Mutating a nanobody against a cupin domain protein

The target was Cupin type-2 domain-containing protein: MLMQLNGVGVANVTFEPACRNNWHIHYGEKGGGQILLVTGGRGWYQEWGKEAQVLHAGDVVAIPVGVKHWHGAAKDSWFAHIAIEVPGENTSNEWLEPVSEEEYKKLK

The starting binder was this nanobody, numbered sequentially along its chain: EVQLVESGGGVVQPGGSLRLSCAASGFTFSKYAMYWYRQAAGIERELIASITRREYALYVDSVKGRFTISRDNSENTMYLQMNSLRAEDTGLYYCAAFQYLDGGDTEYWGQGTLVTVSS

Co-folded model of the target and the binder:
């Protein structure tokens, strides 16, 4: 589902209920990071050290470089979004630990 | 054989300091994010600090400002400087090395080093 034009990558992503990615970081210089445009369902976005933010269709999330975060579906809902890769230099990702099941289950 | 060996634990009074070390061997240390977990009696092991391959240091709120994680890739060693220790910091401290990849995850654990904060 990934498309690219002039260094701008675009993907259409869907999560089944309770599915979420691990904590991770987008690296990059002179740009980088990711934009999520929520297209359906209900999901979560959380930066390390902050409270999780619920997401619904129409919401937009800008994910800065260097920020440990995760996103994914709510436990009782699918979740879909477009991911836009912001162009930058020396971009890469580091995938980290799974989201704690104990903490995830507290989200509603 | 992969090994993670913690050291530097001991008994210390409240307000004191300790420096933990985690010596790694048997894998390419610089390719792993490194983690400190702790386990108090009767409680599940909890993540307290991590340091990424790019040396980004991350902490849980209960230790932020008091603990400092660092790594020295040339010595294959991770450190945890613990200052302003409190009784609730008592527990068994584990280092871990995780690599999360598409197609498989790798997790290595140490045996732990005991930290006791008491008067």
């Amino acid at each position: 589902m990934l498309m690219q034009l002039n260094g701008v990558g675009v993907a259409n992503v869907t999560f089944e209920p309770a599915c979420r990615n691990n904590w991770h970081i987008h690296y990059g210089e002179k740009g980088g990071g990711q934009i999520l445009l929520v297209t359906g369902g209900r999901g979560w976005y959380q930066e390390w050290g902050k409270e999780a933010q619920v997401l619904h269709a129409g919401d937009v999330v800008a994910i800065p470089v260097g920020v440990k975060h995760w996103h994914g579906a709510a436990k009782d809902s699918w979740f879909a979004h477009i991911a836009i890769e912001v162009p930058g230099e020396n971009t890469s990702n580091e995938w980290l630990e799974p989201v704690s099941e104990e903490e995830y289950k507290k989200l509603k | 054989e992969v090994q993670l060996v913690e050291s530097g634990g001991g008994v210390v009074q409240p307000g004191g300091s300790l420096r933990l070390s985690c010596a790694a061997s048997g894998f390419t240390f610089s390719k792993y994010a490194m983690y400190w977990y702790r386990q108090a009696a009767g409680i599940e092991r909890e993540l307290i600090a991590s340091i990424t391959r790019r040396e980004y240091a991350l902490y849980v709120d209960s230790v932020k400002g008091r603990f400092t994680i660092s790594r020295d890739n040339s010595e294959n060693t991770m450190y945890l400087q613990m200052n302003s220790l409190r009784a609730e910091d008592t527990g068994l401290y584990y280092c871990a090395a995780f690599q999360y990849l598409d197609g498989g995850d790798t997790e290595y654990w140490g045996q732990g080093t005991l930290v006791t904060v008491s008067s």

Every structure and outcome here was computed, and none was confirmed by experiment.

When T52S was introduced into the starting design, which served as the reference, predicted binding declined sharply. Thr52, in the binder's CDR2 loop, had hydrogen-bonded to target Tyr27 and rested against target Leu96. With serine, the binder could not be placed reliably. Serine keeps the hydroxyl but lacks threonine's methyl group, which may have helped with packing or loop shape.

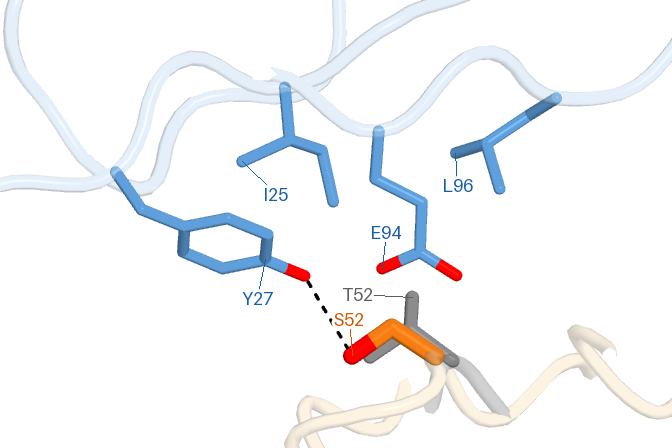
T52S is shown with the old side chain in gray, the new one in orange, and target Ile25, Tyr27, Glu94 and Leu96 in blue. Throughout, dashed lines are the polar contacts of just the one model drawn; the text follows the consensus of the predictions, so the two can differ.

Modelled engagement of the target by the CDR2 mutant S50D/T52S/R53Q waned drastically. In the reference, binder Ser50 only grazed target Lys68, while binder Arg53 lay against target Glu94 and bonded to it through its own backbone. The mutant yielded no trustworthy complex. T52S had been damaging alone, so this result could not reveal what the other mutations contributed.

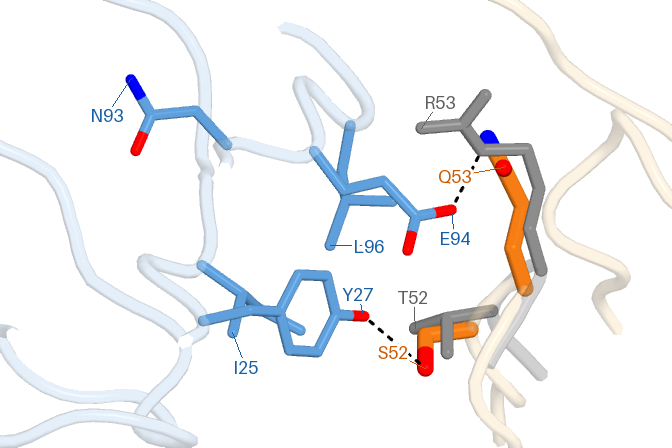
R53Q and T52S are shown with target Ile25, Tyr27, Asn93, Glu94 and Leu96.

Judged against the reference, the Y100R mutant's predicted hold was neither firmer nor looser. Tyr100, in the binder's CDR3, had stretched along target Trp95, Leu96, Glu97 and Pro98, whereas arginine kept only Trp95. Binder Phe98 now reached target Glu97 and Pro98, and binder Leu47 met target Trp48. Meanwhile, the binder's Thr52 lost its contacts and its Tyr56 left target Gly66. Gains and losses may have cancelled, and the mutation was not kept.

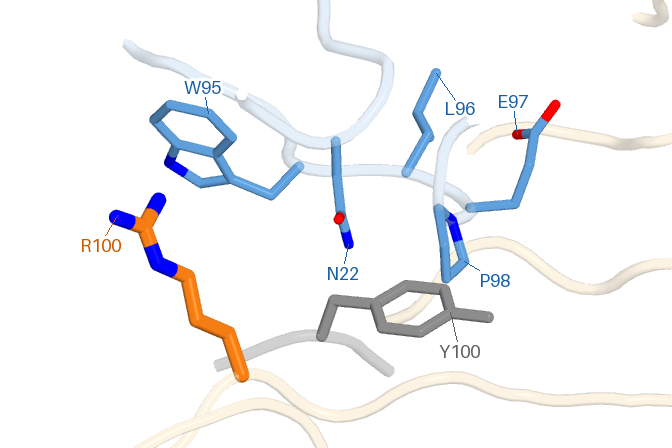
Y100R is shown with target Asn22, Trp95, Leu96, Glu97 and Pro98.

After Y35I, the binder was expected to bind far more loosely. Its Tyr35, in CDR1, had leaned on target Glu97 and hydrogen-bonded to both its side chain and its backbone. Isoleucine's branched, nonpolar side chain cannot form such bonds, a plausible reason why the model found no convincing way to dock this mutant.

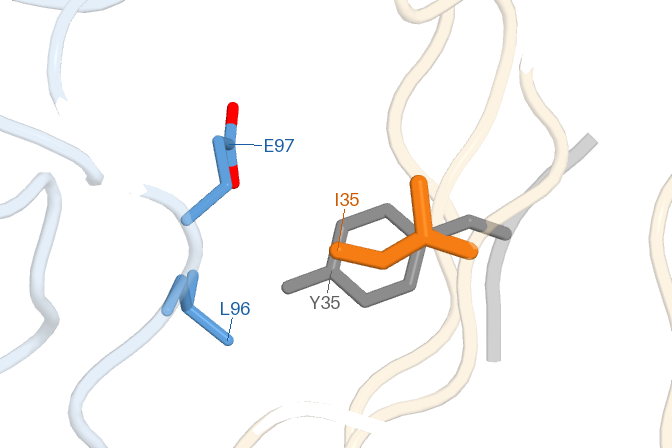
Y35I is shown with target Leu96 and Glu97.

The model said T52K greatly weakened the interface. Binder Thr52 had sat against target Tyr27 and Leu96, and a long, charged lysine there left the binding arrangement uncertain. With both a smaller and a larger replacement faring badly, threonine's compact, branched shape seemed to matter.

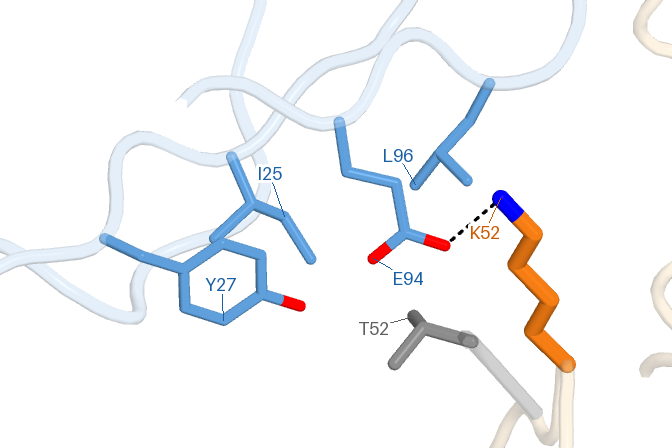
T52K is shown with target Ile25, Tyr27, Glu94 and Leu96.

When Y35D went into the reference, computed binding fell steeply. Aspartate removed the ring and hydroxyl that binder Tyr35 had presented to target Glu97, and would have brought a negative charge near that acidic residue. Repulsion was a reasonable suspect, although there was no dependable structure in which to check it.

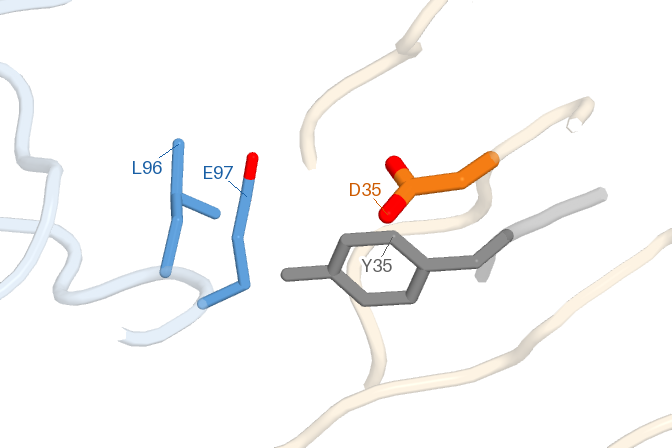
Y35D is shown with target Leu96 and Glu97.

Predicted engagement by the R53Q mutant faded severely. Binder Arg53 had hydrogen-bonded to target Glu94 through its backbone, which glutamine could in principle also do, yet no well-defined complex emerged. That pointed to the side chain: arginine's length and positive charge probably suited its place against the glutamate.

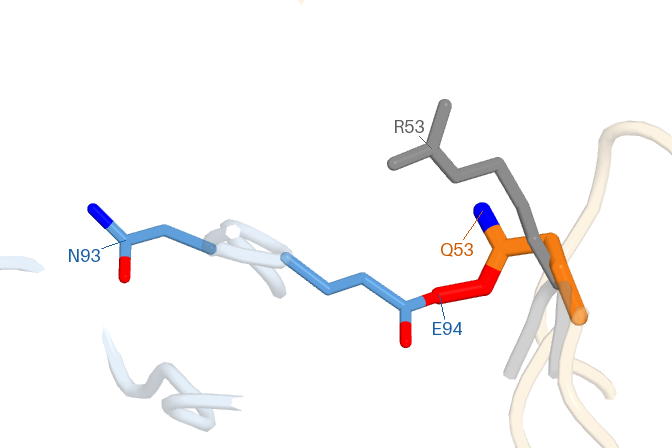
R53Q is shown with target Asn93 and Glu94.

Compared with the reference, the R53E mutant's modelled grip was far looser. The mutation reversed the charge that had lain beside target Glu94, and again the binder's placement was unresolved. Since neutral glutamine had also fared badly, losing arginine may have been enough even without repulsion. The starting design remained the reference.

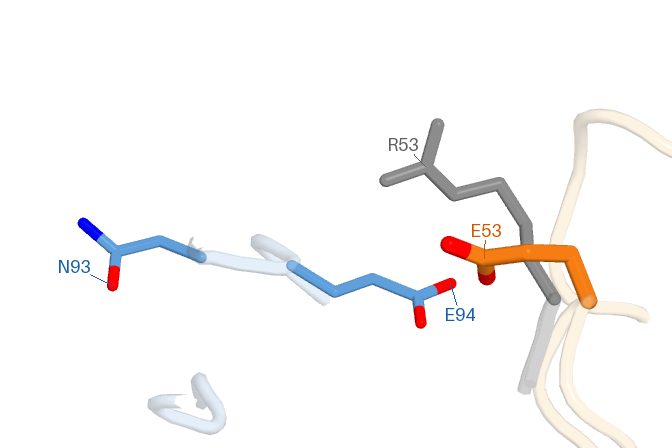
R53E is shown laid onto the earlier design's pose, with target Asn93 and Glu94.

After L58Y, the binder was predicted to bind more tightly. Its Leu58, in CDR2, had touched target Trp48 and Lys68. Tyrosine kept those contacts, reached target Ile25 and hydrogen-bonded to the backbone of target Gly66. Binder Ser50 also gained a hydrogen bond to target Lys68. The larger ring probably covered this patch better, as even lysine offers a hydrocarbon stem to pack against. This mutant became the reference.

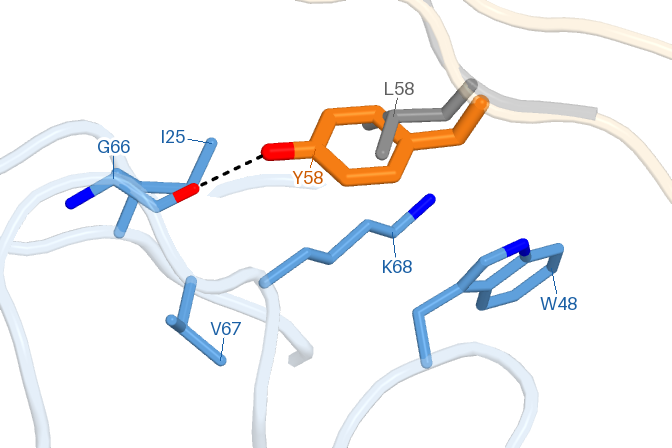
L58Y is shown with target Ile25, Trp48, Gly66, Val67 and Lys68.

According to the model, F98Y/Y100R/D105Y, all in CDR3, strengthened the interface. Binder Phe98 and Asp105 had made no lasting contact with the target. Now Tyr98 lay against target Glu97 and Pro98, and Tyr105 against target Asn22 and Pro98, while Arg100 again kept only target Trp95. Binder Tyr35 picked up target Leu96 but lost its bond to the side chain of target Glu97.

Binder Thr52 once more lost its contacts, hinting that its earlier sensitivity reflected loop shape more than direct binding. Y100R alone had been neutral in the starting design, so the new tyrosines were plausible contributors, but no single mutation could be credited. All three were carried forward.

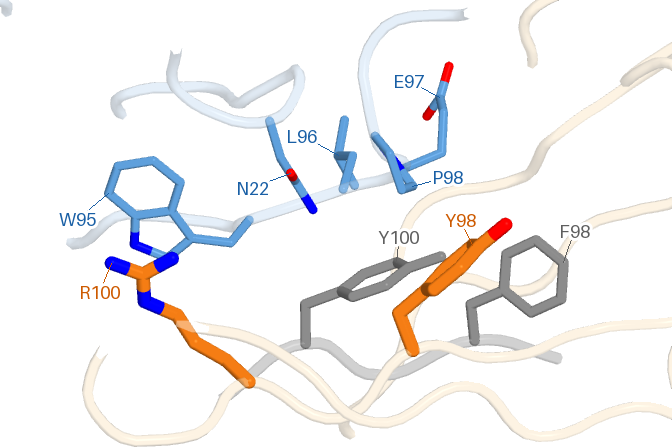
Y100R and F98Y are shown with target Asn22, Trp95, Leu96, Glu97 and Pro98.

When Y58L was introduced into this new reference, predicted binding declined. The restored leucine still met target Trp48 and Lys68 but no longer reached Ile25, and binder Tyr56 slipped away from target Tyr27. Tyr58 showed no bond to target Gly66 in this reference, so its advantage seemed to lie in broader packing. Tyrosine stayed.

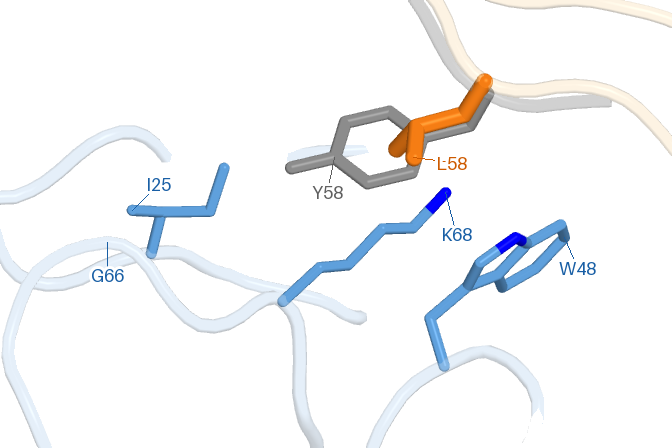
Y58L is shown with target Ile25, Trp48, Gly66 and Lys68.

Computed engagement of the target by the Y35H mutant intensified. Histidine kept tyrosine's packing against target Leu96 and Glu97 but gave up the bond to the Glu97 backbone. Hydrogen bonds appeared elsewhere: from the backbone of binder Ala33 to target Glu94, from binder Ser50 to target Glu97, and from binder Arg53 to the backbone of target Asn93.

A smaller polar ring may have let the surrounding residues settle against this target strand. It also suggested that isoleucine and aspartate had suffered more from lacking a ring than from losing tyrosine's hydrogen bonds. Y35H joined the reference.

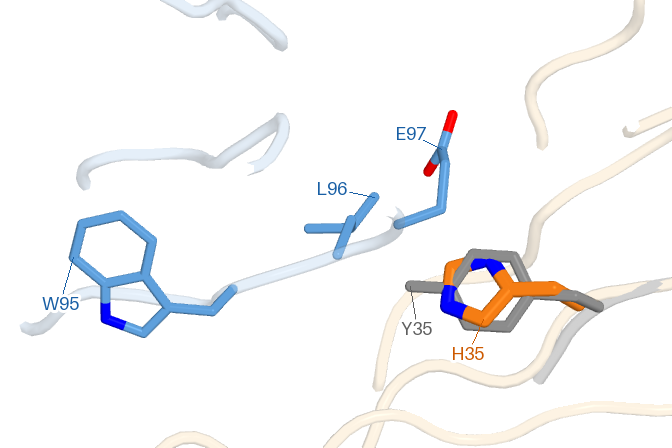
Y35H is shown with target Trp95, Leu96 and Glu97.

Set against that reference, the Y105N mutant's predicted hold was about the same. By now binder Tyr105 rested on target Asn22 and Trp95 and hydrogen-bonded to the Asn22 backbone, whereas asparagine merely brushed Asn22. The contacts did not explain why this loss cost so little. Tyr105 was retained.

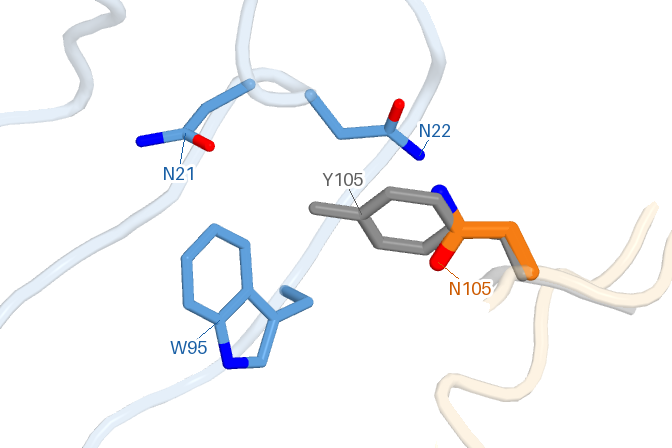
Y105N is shown with target Asn21, Asn22 and Trp95.

After Y58F, the binder was expected to bind much as before. Phenylalanine covered target Ile25, Trp48 and Lys68 just as tyrosine had. Taken with the leucine results, this implied that the aromatic ring was the useful part and the hydroxyl was dispensable. The reference was unchanged.

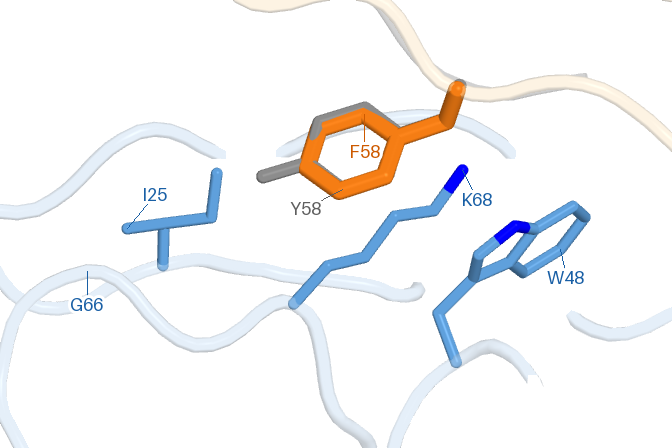
Y58F is shown with target Ile25, Trp48, Gly66 and Lys68.

The model indicated that S50E weakened the interface by a wide margin. Binder Ser50 had hydrogen-bonded to target Glu97. Glutamate formed a salt bridge with target Lys68 and touched Leu96, but put its negative charge close to Glu97. Although binder Arg54 gained a bond to target Ser92, the binder's Ala33, His35 and Leu47 lost contacts with target Glu94, Leu96 and Trp48, respectively. Repulsion and added bulk probably outweighed the salt bridge, and serine stayed.

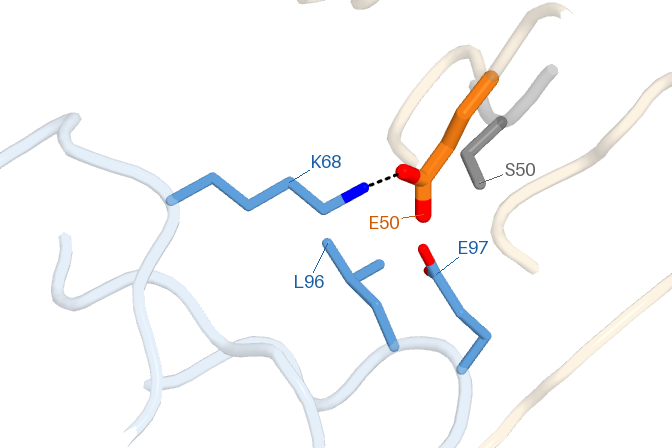
S50E is shown with target Lys68, Leu96 and Glu97.

When R100I was placed in the reference, predicted binding held steady. Isoleucine leaned on target Trp95 as arginine had. Tyrosine had also made that contact, so the position appeared to need some hydrocarbon surface and no particular charge. The mutation was not adopted.

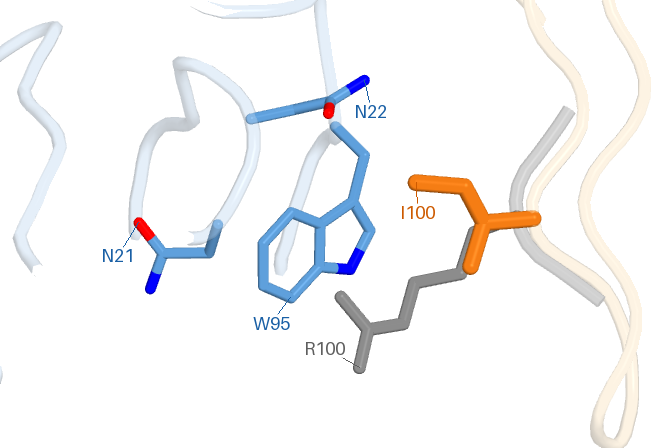
R100I is shown with target Asn21, Asn22 and Trp95.

The best design overall carried Y35H/L58Y/F98Y/Y100R/D105Y. It was predicted to bind far better than the starting nanobody, and its interface was modelled with confidence.

Its sequence was: EVQLVESGGGVVQPGGSLRLSCAASGFTFSKYAMHWYRQAAGIERELIASITRREYAYYVDSVKGRFTISRDNSENTMYLQMNSLRAEDTGLYYCAAYQRLDGGYTEYWGQGTLVTVSS

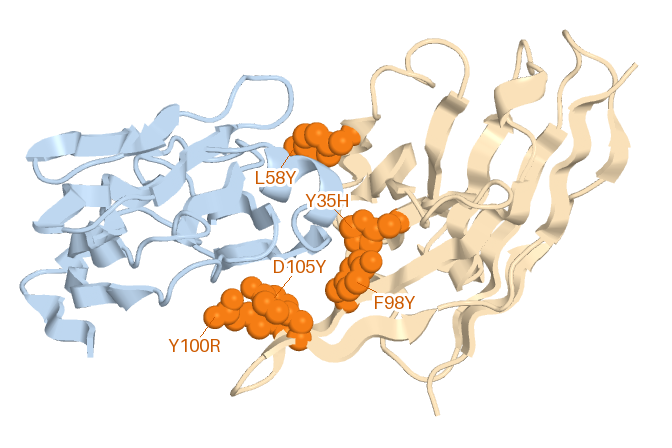
The whole final complex is shown with the target in pale blue, the binder in pale orange, and the side chains that differ from the start as orange spheres.

Taken together, the predictions favored a binder that followed the target strand from Ser92 to Glu97 and covered the patch formed by target Ile25, Trp48 and Lys68. That patch preferred an aromatic ring at binder position 58, either tyrosine or phenylalanine. Along the strand, the model favored a polar ring at binder position 35, with histidine ahead of tyrosine, a small hydrogen-bonding serine at 50, threonine at 52, and arginine at 53 beside target Glu94. CDR3 looked more forgiving: Tyr98, Arg100 and Tyr105 helped as a group around target Asn22, Trp95, Glu97 and Pro98, yet isoleucine served at 100 and asparagine at 105.

The predictions argued against isoleucine or aspartate at binder position 35, serine or lysine at 52, and giving up arginine at 53. They also consistently disfavored acidic side chains near target Glu94 and Glu97, even when one offered a salt bridge in return.